The target is a DUF6378 domain-containing protein from Helicobacter pullorum.

Target sequence: MNNEVKEILEQRGESYGDFNAVSGDFWRMVEIIQKGDAWGNLDYNAKTALIMVTMKLARIINGGLQKDSLLDIQGYIELILKNSVDIKEAK

Starting nanobody, numbered sequentially along the chain: QVQLQESGGGLVQAGGSLRLSCAASGSISNIISMDWDRQAPGKQRELVATITFSGRTHYADSVKGRFTISRDNAKNTVYLQMNSLKPEDTAVYYCNALVLNEFFDVVVYWGQGTQVTVSS

The predicted pose of the binder on its target:
């Protein structure tokens, strides 16, 4: 990882909480969601978007509610609704 | 960037076995999971098997009990052991990886694919 990337991540850490805490919480949450019985069968649009939502949750729990994190979550949910083919309907 | 190279495909008689390999190289420290997918002629690509960061595995119903995904972390290589092969397993098999990049975006990388042909 080059120094420019490290500097960007450190700056974002100051805005969204400590980078090491966010990264650690992210990977712990990813491990949890990947243990779900349905995880492997999700399409790649859903997998990618749900992992990005997990990153935003890690930022929120470490840096507090920020509007850009909430809007990003909203955007990822819309991508799932638009692009995923196996969305189940509740009855 | 991540590069994925599949190998081990070929022609095999029904009831036979093959072992596919997918070697990962490049920026591989943040791989979230690695999958095997397959695509038969005229059909949509389908998931076959997944192995996650923590080693949990998932399988399509059509291959459960016949295929086993595994990982050798020292070689950064994922394997698909395919037993009791059937003609309907004939497809191009693709390795892919979900990777967290340095900007905290999730990117999917695909291999070139390896042909598996099962004759009756």
């Amino acid at each position: 990882m080059n120094n420019e990337v490290k500097e960007i991540l450190e700056q974002r850490g100051e805005s969204y909480g400590d980078f090491n805490a966010v990264s650690g919480d992210f990977w712990r949450m990813v491990e949890i969601i990947q243990k779900g019985d349905a995880w492997g069968n999700l399409d790649y649009n859903a997998k990618t978007a749900l992992i990005m939502v997990t990153m935003k949750l890690a930022r929120i729990i470490n840096g507090g509610l920020q509007k850009d994190s909430l809007l990003d979550i909203q955007g990822y949910i819309e991508l799932i609704l638009k692009n995923s083919v196996d969305i189940k309907e509740a009855k | 960037q991540v590069q994925l190279q599949e190998s081990g495909g070929g022609l095999v008689q029904a009831g036979g076995s093959l072992r596919l390999s997918c070697a990962a190289s490049g920026s591989i420290s943040n791989i979230i999971s690695m999958d095997w997918d397959r695509q038969a002629p005229g059909k949509q690509r389908e998931l076959v098997a997944t192995i996650t960061f923590s080693g949990r595995t998932h399988y399509a119903d059509s291959v459960k009990g016949r295929f086993t995904i595994s990982r050798d972390n020292a070689k950064n290589t994922v394997y698909l052991q395919m037993n009791s092969l059937k003609p309907e397993d004939t497809a191009v098999y693709y390795c892919n990886a979900l990777v967290l990049n340095e900007f905290f975006d999730v990117v999917v990388y695909w291999g070139q694919g390896t042909q598996v042909t099962v004759s009756s």

All structures here are modeled and every statement about binding is a prediction drawn from them, not a measurement.

## Variant 1: I31F+I32V+E102K

The parent, meaning the best design so far, is initially the starting nanobody. Its I32, in CDR1, packs on target W27 and I51 and makes a backbone hydrogen bond to target Q34. I31 grazes target W27, and E102 in CDR3 grazes target V5 and L9.

Predicted binding goes down with these edits, and the parent stays. The model cannot place the variant reliably, so contacts offer no explanation.

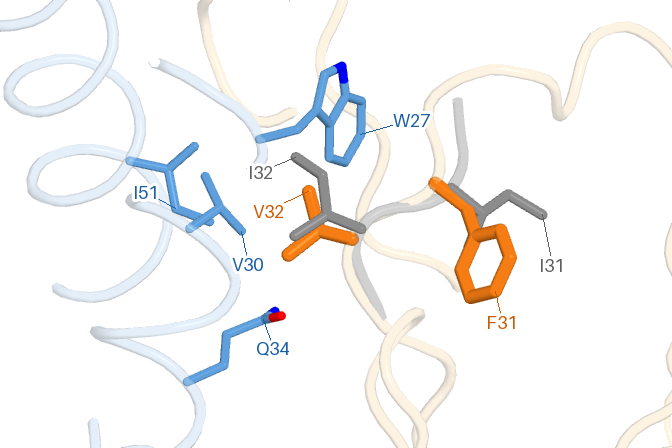
I32V and I31F overlaid on the parent's pose near target W27, V30, Q34 and I51, with old side chains gray, new ones orange and target residues blue. These views use one predicted model apiece and draw its polar contacts as dashes; the text counts only contacts that most of the models share.

## Variant 2: N30G+D105K

N30 in CDR1 rests on target W27, while D105 in CDR3 only brushes target M52.

For this variant, predicted affinity falls, and neither edit is kept. No dependable pose emerges. Losing the side chain at 30 or reversing the charge at 105 could each be responsible.

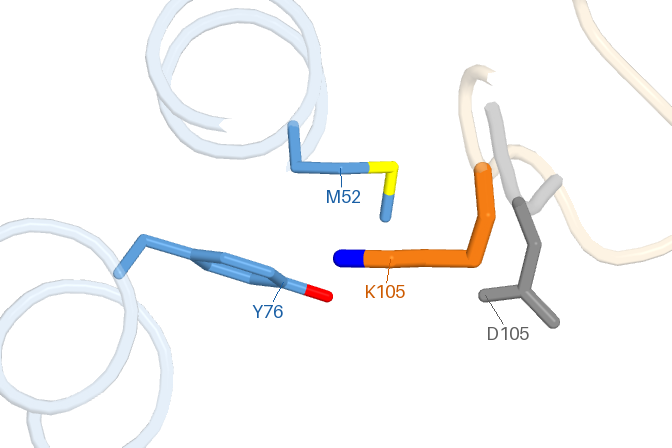
D105K overlaid on the parent's pose, with target M52 and Y76.

## Variant 3: S29D+I31V+L100F

In CDR1, S29 has no lasting contact and I31 grazes target W27. L100 in CDR3 lies against target F26, W27 and M55.

This combination probably binds far more tightly than the parent, and it becomes the new parent. D29 and V31 both gain backbone hydrogen bonds to target R12, and F100 keeps the leucine's partners, while binder F104 loses target L9 and M55. A ring plausibly suits the aromatic patch around position 100, but the three edits share the credit.

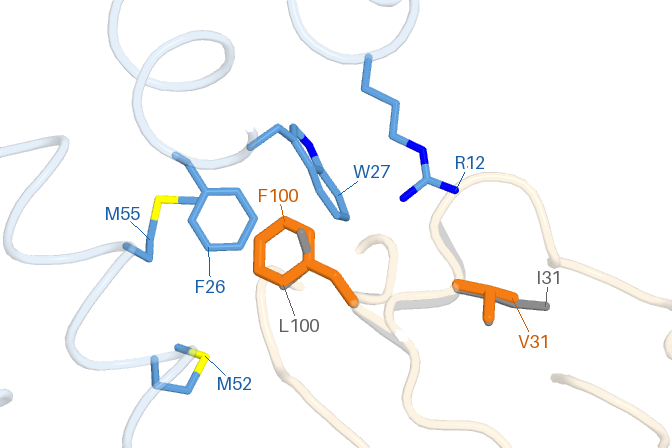
L100F and I31V, with the old binder overlaid on the new pose, near target R12, F26, W27, M52 and M55.

## Variant 4: L98F+D105E

Both edits are in CDR3, where L98 packs on target I51 and D105 brushes target M52.

Against the target, the pair makes for a much worse predicted binder and is dropped. The pose is uncertain. A rigid ring may not fit at 98, though the glutamate cannot be ruled out.

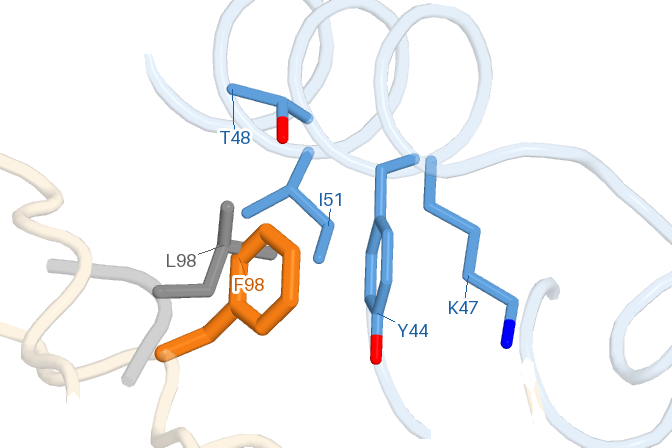
L98F beside target Y44, K47, T48 and I51.

## Variant 5: D29N+F53R+N96Q

D29 has its backbone hydrogen bond to target R12, and N96 in CDR3 hydrogen-bonds to target Y44. F53 in CDR2 reaches widely, touching target I8, L9, R12, W27, V30, E31 and Q34.

What happens to predicted binding is a steep drop, so the parent stands. There is no reliable pose to inspect. Replacing a well-packed ring with a charged chain is a likely cost, but the edits are not separated.

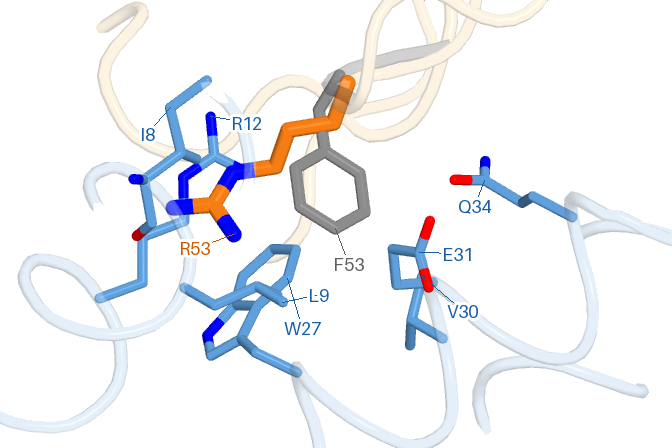
F53R overlaid on the parent's pose, among target I8, L9, R12, W27, V30, E31 and Q34.

## Variant 6: R56T

R56 in CDR2 lies against target K35.

With R56T, predicted affinity rises, and the edit is carried forward. Threonine keeps the K35 contact, and nearby binder H58 gains packing on target W39. A short, neutral side chain probably sits more comfortably beside a lysine than another long, positive one does.

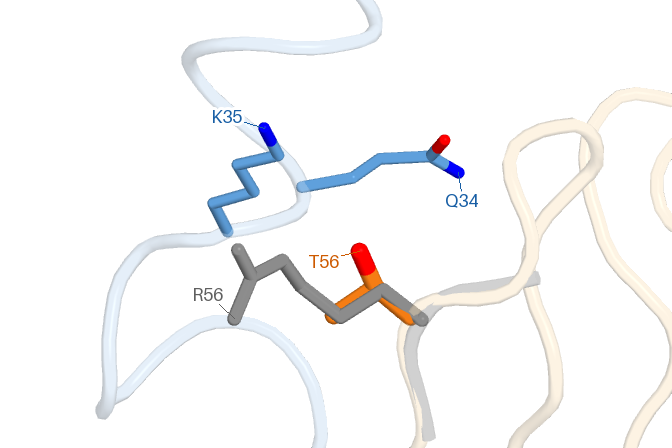
R56T, with the old binder overlaid on the new pose, next to target Q34 and K35.

## Variant 7: V106P

V106 in CDR3 sits on a largely nonpolar patch formed by target T48, I51 and M52.

The proline variant is probably far looser than the parent and is set aside. The model finds no convincing pose. Proline restricts the backbone and removes its NH, which may disturb the loop in this parent.

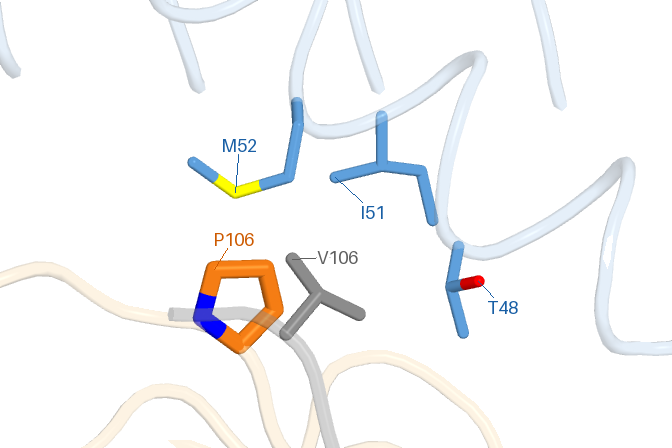
V106P overlaid on the parent's pose, against target T48, I51 and M52.

## Variant 8: I32L+V108I

I32 packs on target W27 and I51, with its backbone bonded to target Q34. V108 in CDR3 touches target Y44.

These edits make for a better predicted binder, and both enter the parent. The new residues keep the same partners, while binder L98 loosens from target I51. A closer fit of the reshaped aliphatic side chains is plausible, but the contacts do not show which edit helps.

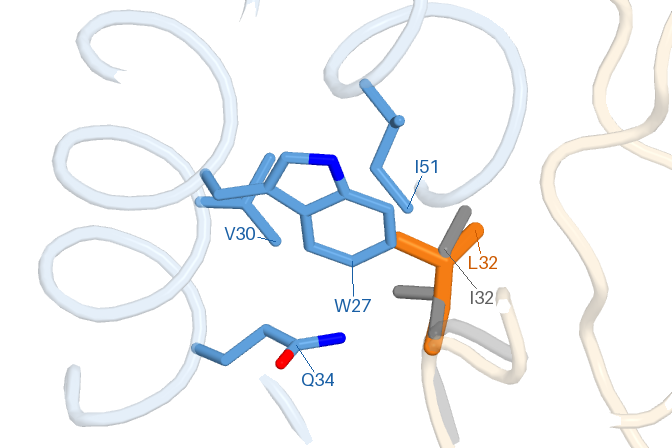
I32L beside target W27, V30, Q34 and I51.

## Variant 9: V106P

The proline edit is now made in the parent carrying L32 and I108, where V106 still covers target T48, I51 and M52.

Predicted binding goes down, and valine stays. This time there is a pose: P106 keeps the valine's partners, binder L32 adds target F26, and binder F100 adds target I51. The contacts do not explain the loss, which may lie in the loop's backbone.

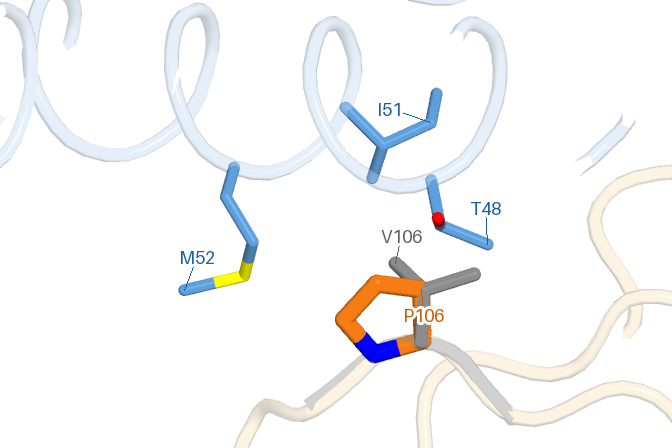
V106P, with the old binder overlaid on the new pose, at target T48, I51 and M52.

## Variant 10: L98M

In the current parent, L98 makes only glancing contact with target T48 and I51.

For L98M, affinity is predicted to rise, and the variant becomes the parent. M98 packs on target K47. Methionine is flexible and unbranched, so it can probably follow the lysine's hydrocarbon stem in a way that leucine or a stiff ring cannot.

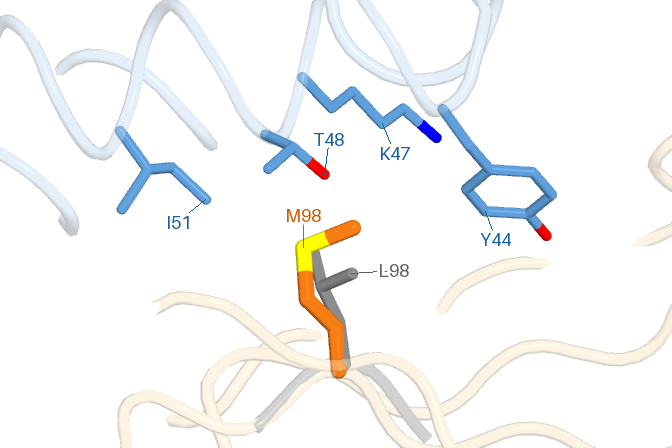
L98M among target Y44, K47, T48 and I51.

## Variant 11: N30H+S33Y+I108L

N30 rests on target W27, S33 in CDR1 skims target Q34, and I108 packs on target Y44.

This trio probably binds far more loosely than the parent and is discarded. Y33 reaches target W39, but H30 and L108 barely hold their partners. Binder D37 also stops packing on target Y44, and M98 leaves target K47. The bulky tyrosine may push these surfaces apart, although it is not tested alone.

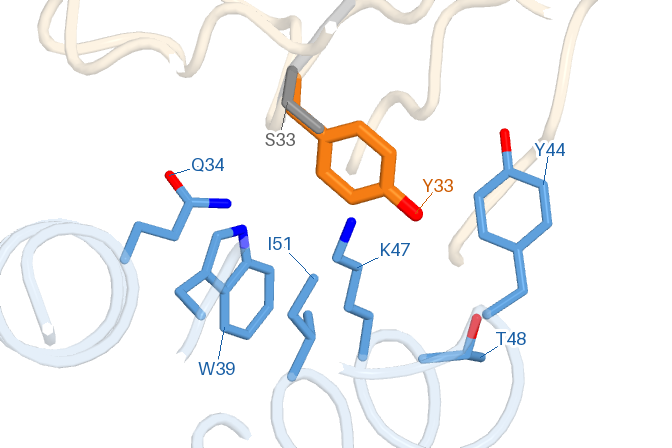
S33Y with target Q34, W39, Y44, K47, T48 and I51.

## Variant 12: F100N

F100 lies against target F26, W27 and M55.

Asparagine here makes for a worse predicted binder, so F100 remains. N100 keeps only F26, and a new contact from binder L32 to that same target residue does not compensate. A small polar amide likely leaves this hydrophobic patch poorly covered.

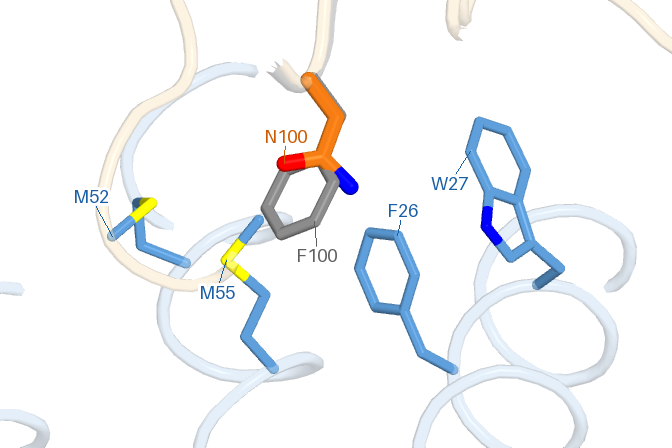
F100N near target F26, W27, M52 and M55.

## Variant 13: F104L

F104 in CDR3 packs on target F19 and M55 in this parent.

Predicted binding stays about where it is, and the parent is unchanged. L104 gives up both contacts and merely grazes target M52. The ring's packing therefore seems to contribute little, in contrast to that of F100.

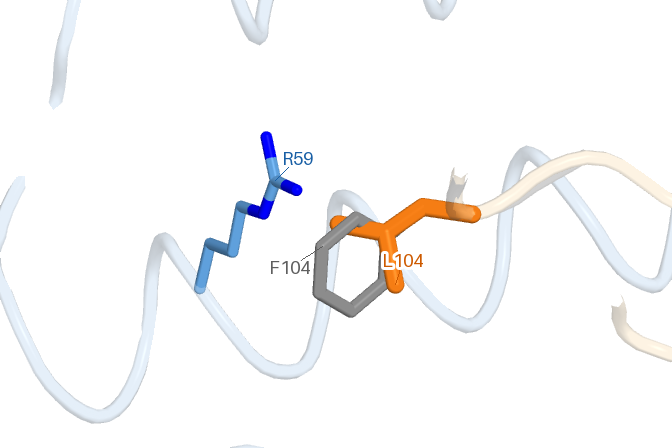
F104L, with the old binder overlaid on the new pose, and target R59.

## Variant 14: L32Y+D105N

L32 fits against target W27, V30 and I51 and keeps the backbone bond to target Q34. D105 brushes target M52.

Predicted affinity falls sharply, and the edits are dropped. The variant has no trustworthy pose. Tyrosine may be too large for the space at 32, but the lost charge at 105 could also matter.

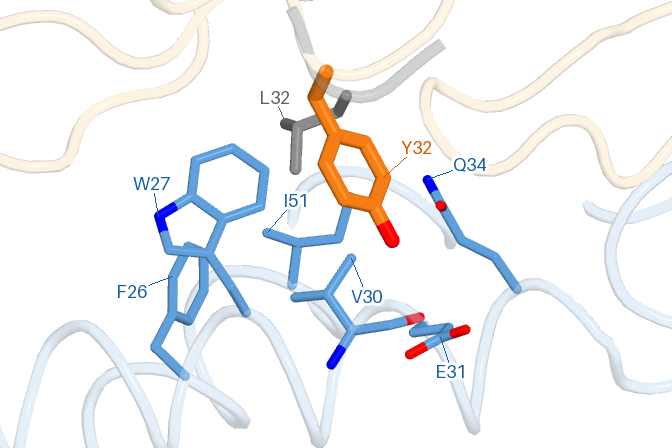
L32Y overlaid on the parent's pose, among target F26, W27, V30, E31, Q34 and I51.

## Variant 15: F53M

F53 now spans target W27, V30 and E31.

F53M is probably looser than the parent and is not kept. Methionine holds only W27, and binder framework residue L47 loses target G40. Hydrophobicity alone seems insufficient here, since a broad ring covers more of the target helix.

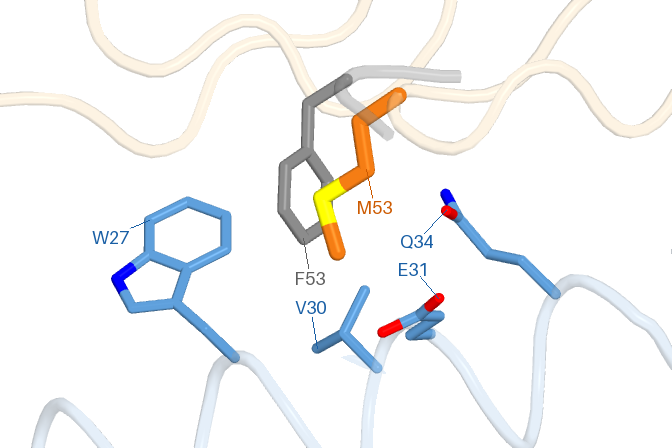
F53M facing target W27, V30, E31 and Q34.

## Variant 16: F53L+S54Q+N96S

F53 covers target W27, V30 and E31, its neighbor S54 touches target E31, and N96 hydrogen-bonds to target Y44.

Together the edits make for a much worse predicted binder, and the parent stays. L53 retains only W27, Q54 stays on E31, and S96 appears too short to bond to Y44. Binder H58 trades its hydrogen bond to the backbone of target Q34 for one to target N41, while binder L47 and T56 lose target G40 and K35. The cost is probably spread over several sites.

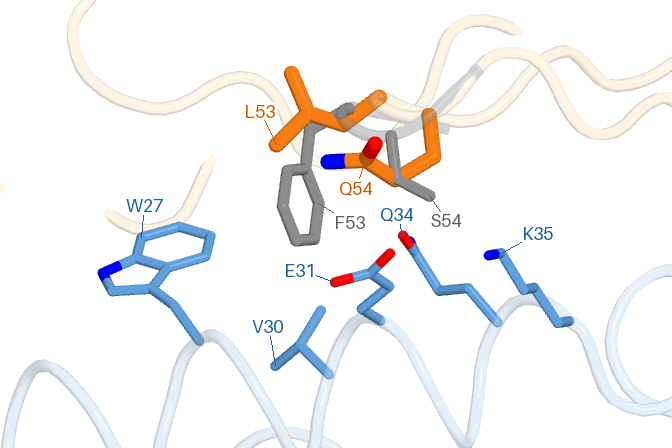
F53L and S54Q along target W27, V30, E31, Q34 and K35.

## Variant 17: D35Q+T56L+I108T

D35 in CDR1 both hydrogen-bonds to and packs on target Y44, which I108 also touches. T56 lies against target K35.

Predicted binding goes down steeply, and no edit is retained. L56 keeps K35, but Q35 touches Y44 without the hydrogen bond and T108 has no steady partner. Binder L47 and H58 lose packing on target G40 and W39, respectively. A weaker hold on Y44 is a likely contributor.

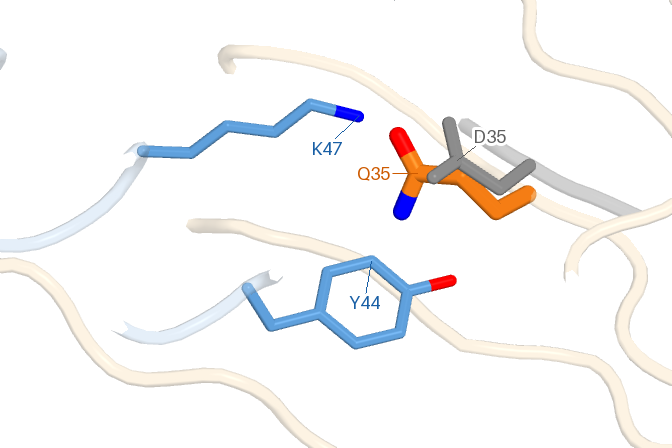
D35Q beside target Y44 and K47.

## Variant 18: L32M+D35E

L32 packs on target W27, V30 and I51 with its backbone bonded to target Q34, and D35 bonds to and packs on target Y44.

For this pair, predicted affinity falls a long way, so the parent stands. Yet those contacts all survive. M32 adds target F26, E35 forms a salt bridge with target K47, and binder I108 gains target T48. The contacts do not account for the result, though longer side chains may be harder to seat.

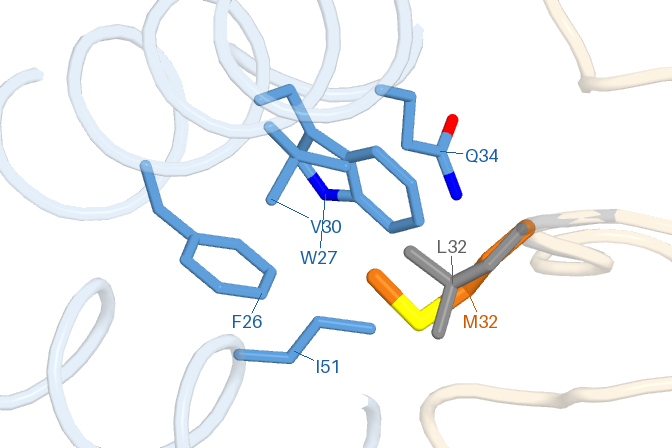
L32M, with the old binder overlaid on the new pose, among target F26, W27, V30, Q34 and I51.

## Variant 19: F103R+D105G+V106P

In CDR3, F103 has no stable partner, D105 brushes target M52, and V106 covers target T48, I51 and M52.

This variant is probably indistinguishable from the parent, which is kept. The new residues mirror the old contacts, while binder M98 adds target T48 and F100 adds target I51. Glycine may give the loop enough freedom to accept the proline that hurt on its own, though R103 could also contribute.

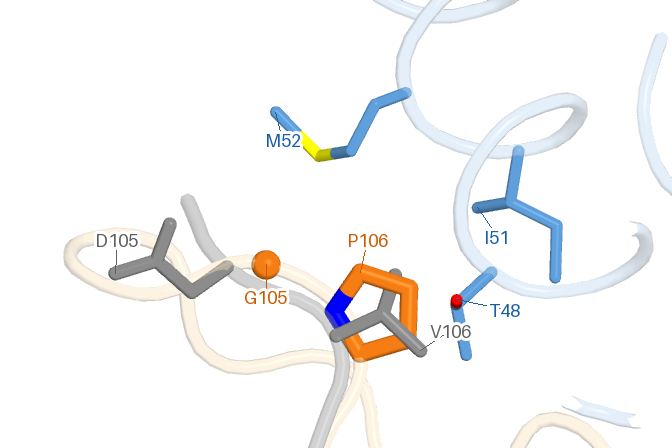
V106P and D105G near target T48, I51 and M52.

## What the target wants

The best design overall is variant 10, which carries S29D+I31V+I32L+R56T+L98M+L100F+V108I. It has a confidently modeled interface and is predicted to bind far better than the starting nanobody.

Final sequence: QVQLQESGGGLVQAGGSLRLSCAASGSIDNVLSMDWDRQAPGKQRELVATITFSGTTHYADSVKGRFTISRDNAKNTVYLQMNSLKPEDTAVYYCNAMVFNEFFDVVIYWGQGTQVTVSS

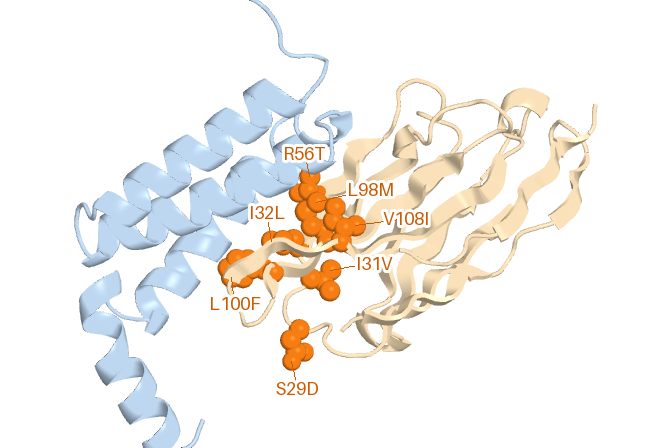
The final complex, with the target pale blue, the binder pale orange and side chains that differ from the start as orange spheres.

The predictions favor hydrophobic cover of the helical surface around target W27. That means phenylalanine at binder 53 for target W27, V30 and E31, phenylalanine at 100 for target F26, W27 and M55, and a leucine-sized side chain at 32. Valine at 106 suits the adjoining target T48, I51 and M52.

Target Y44 is the other anchor. The favored arrangement has short polar groups at binder D35, D37 and N96 hydrogen-bonding to it, with I108 and W110 packed alongside and a flexible M98 on target K47. Beside target K35, the predictions prefer a small neutral residue at binder 56 to arginine. Binder 104 tolerates leucine as well as phenylalanine.

The models argue against giving up the ring at 53, putting a small polar residue at 100, or adding proline alone at 106. Variants with rings at 32, 33 or 98, or with replacements at 35 or 96, also fare badly, although those edits always come with others. Extra contacts alone do not promise tighter predicted binding.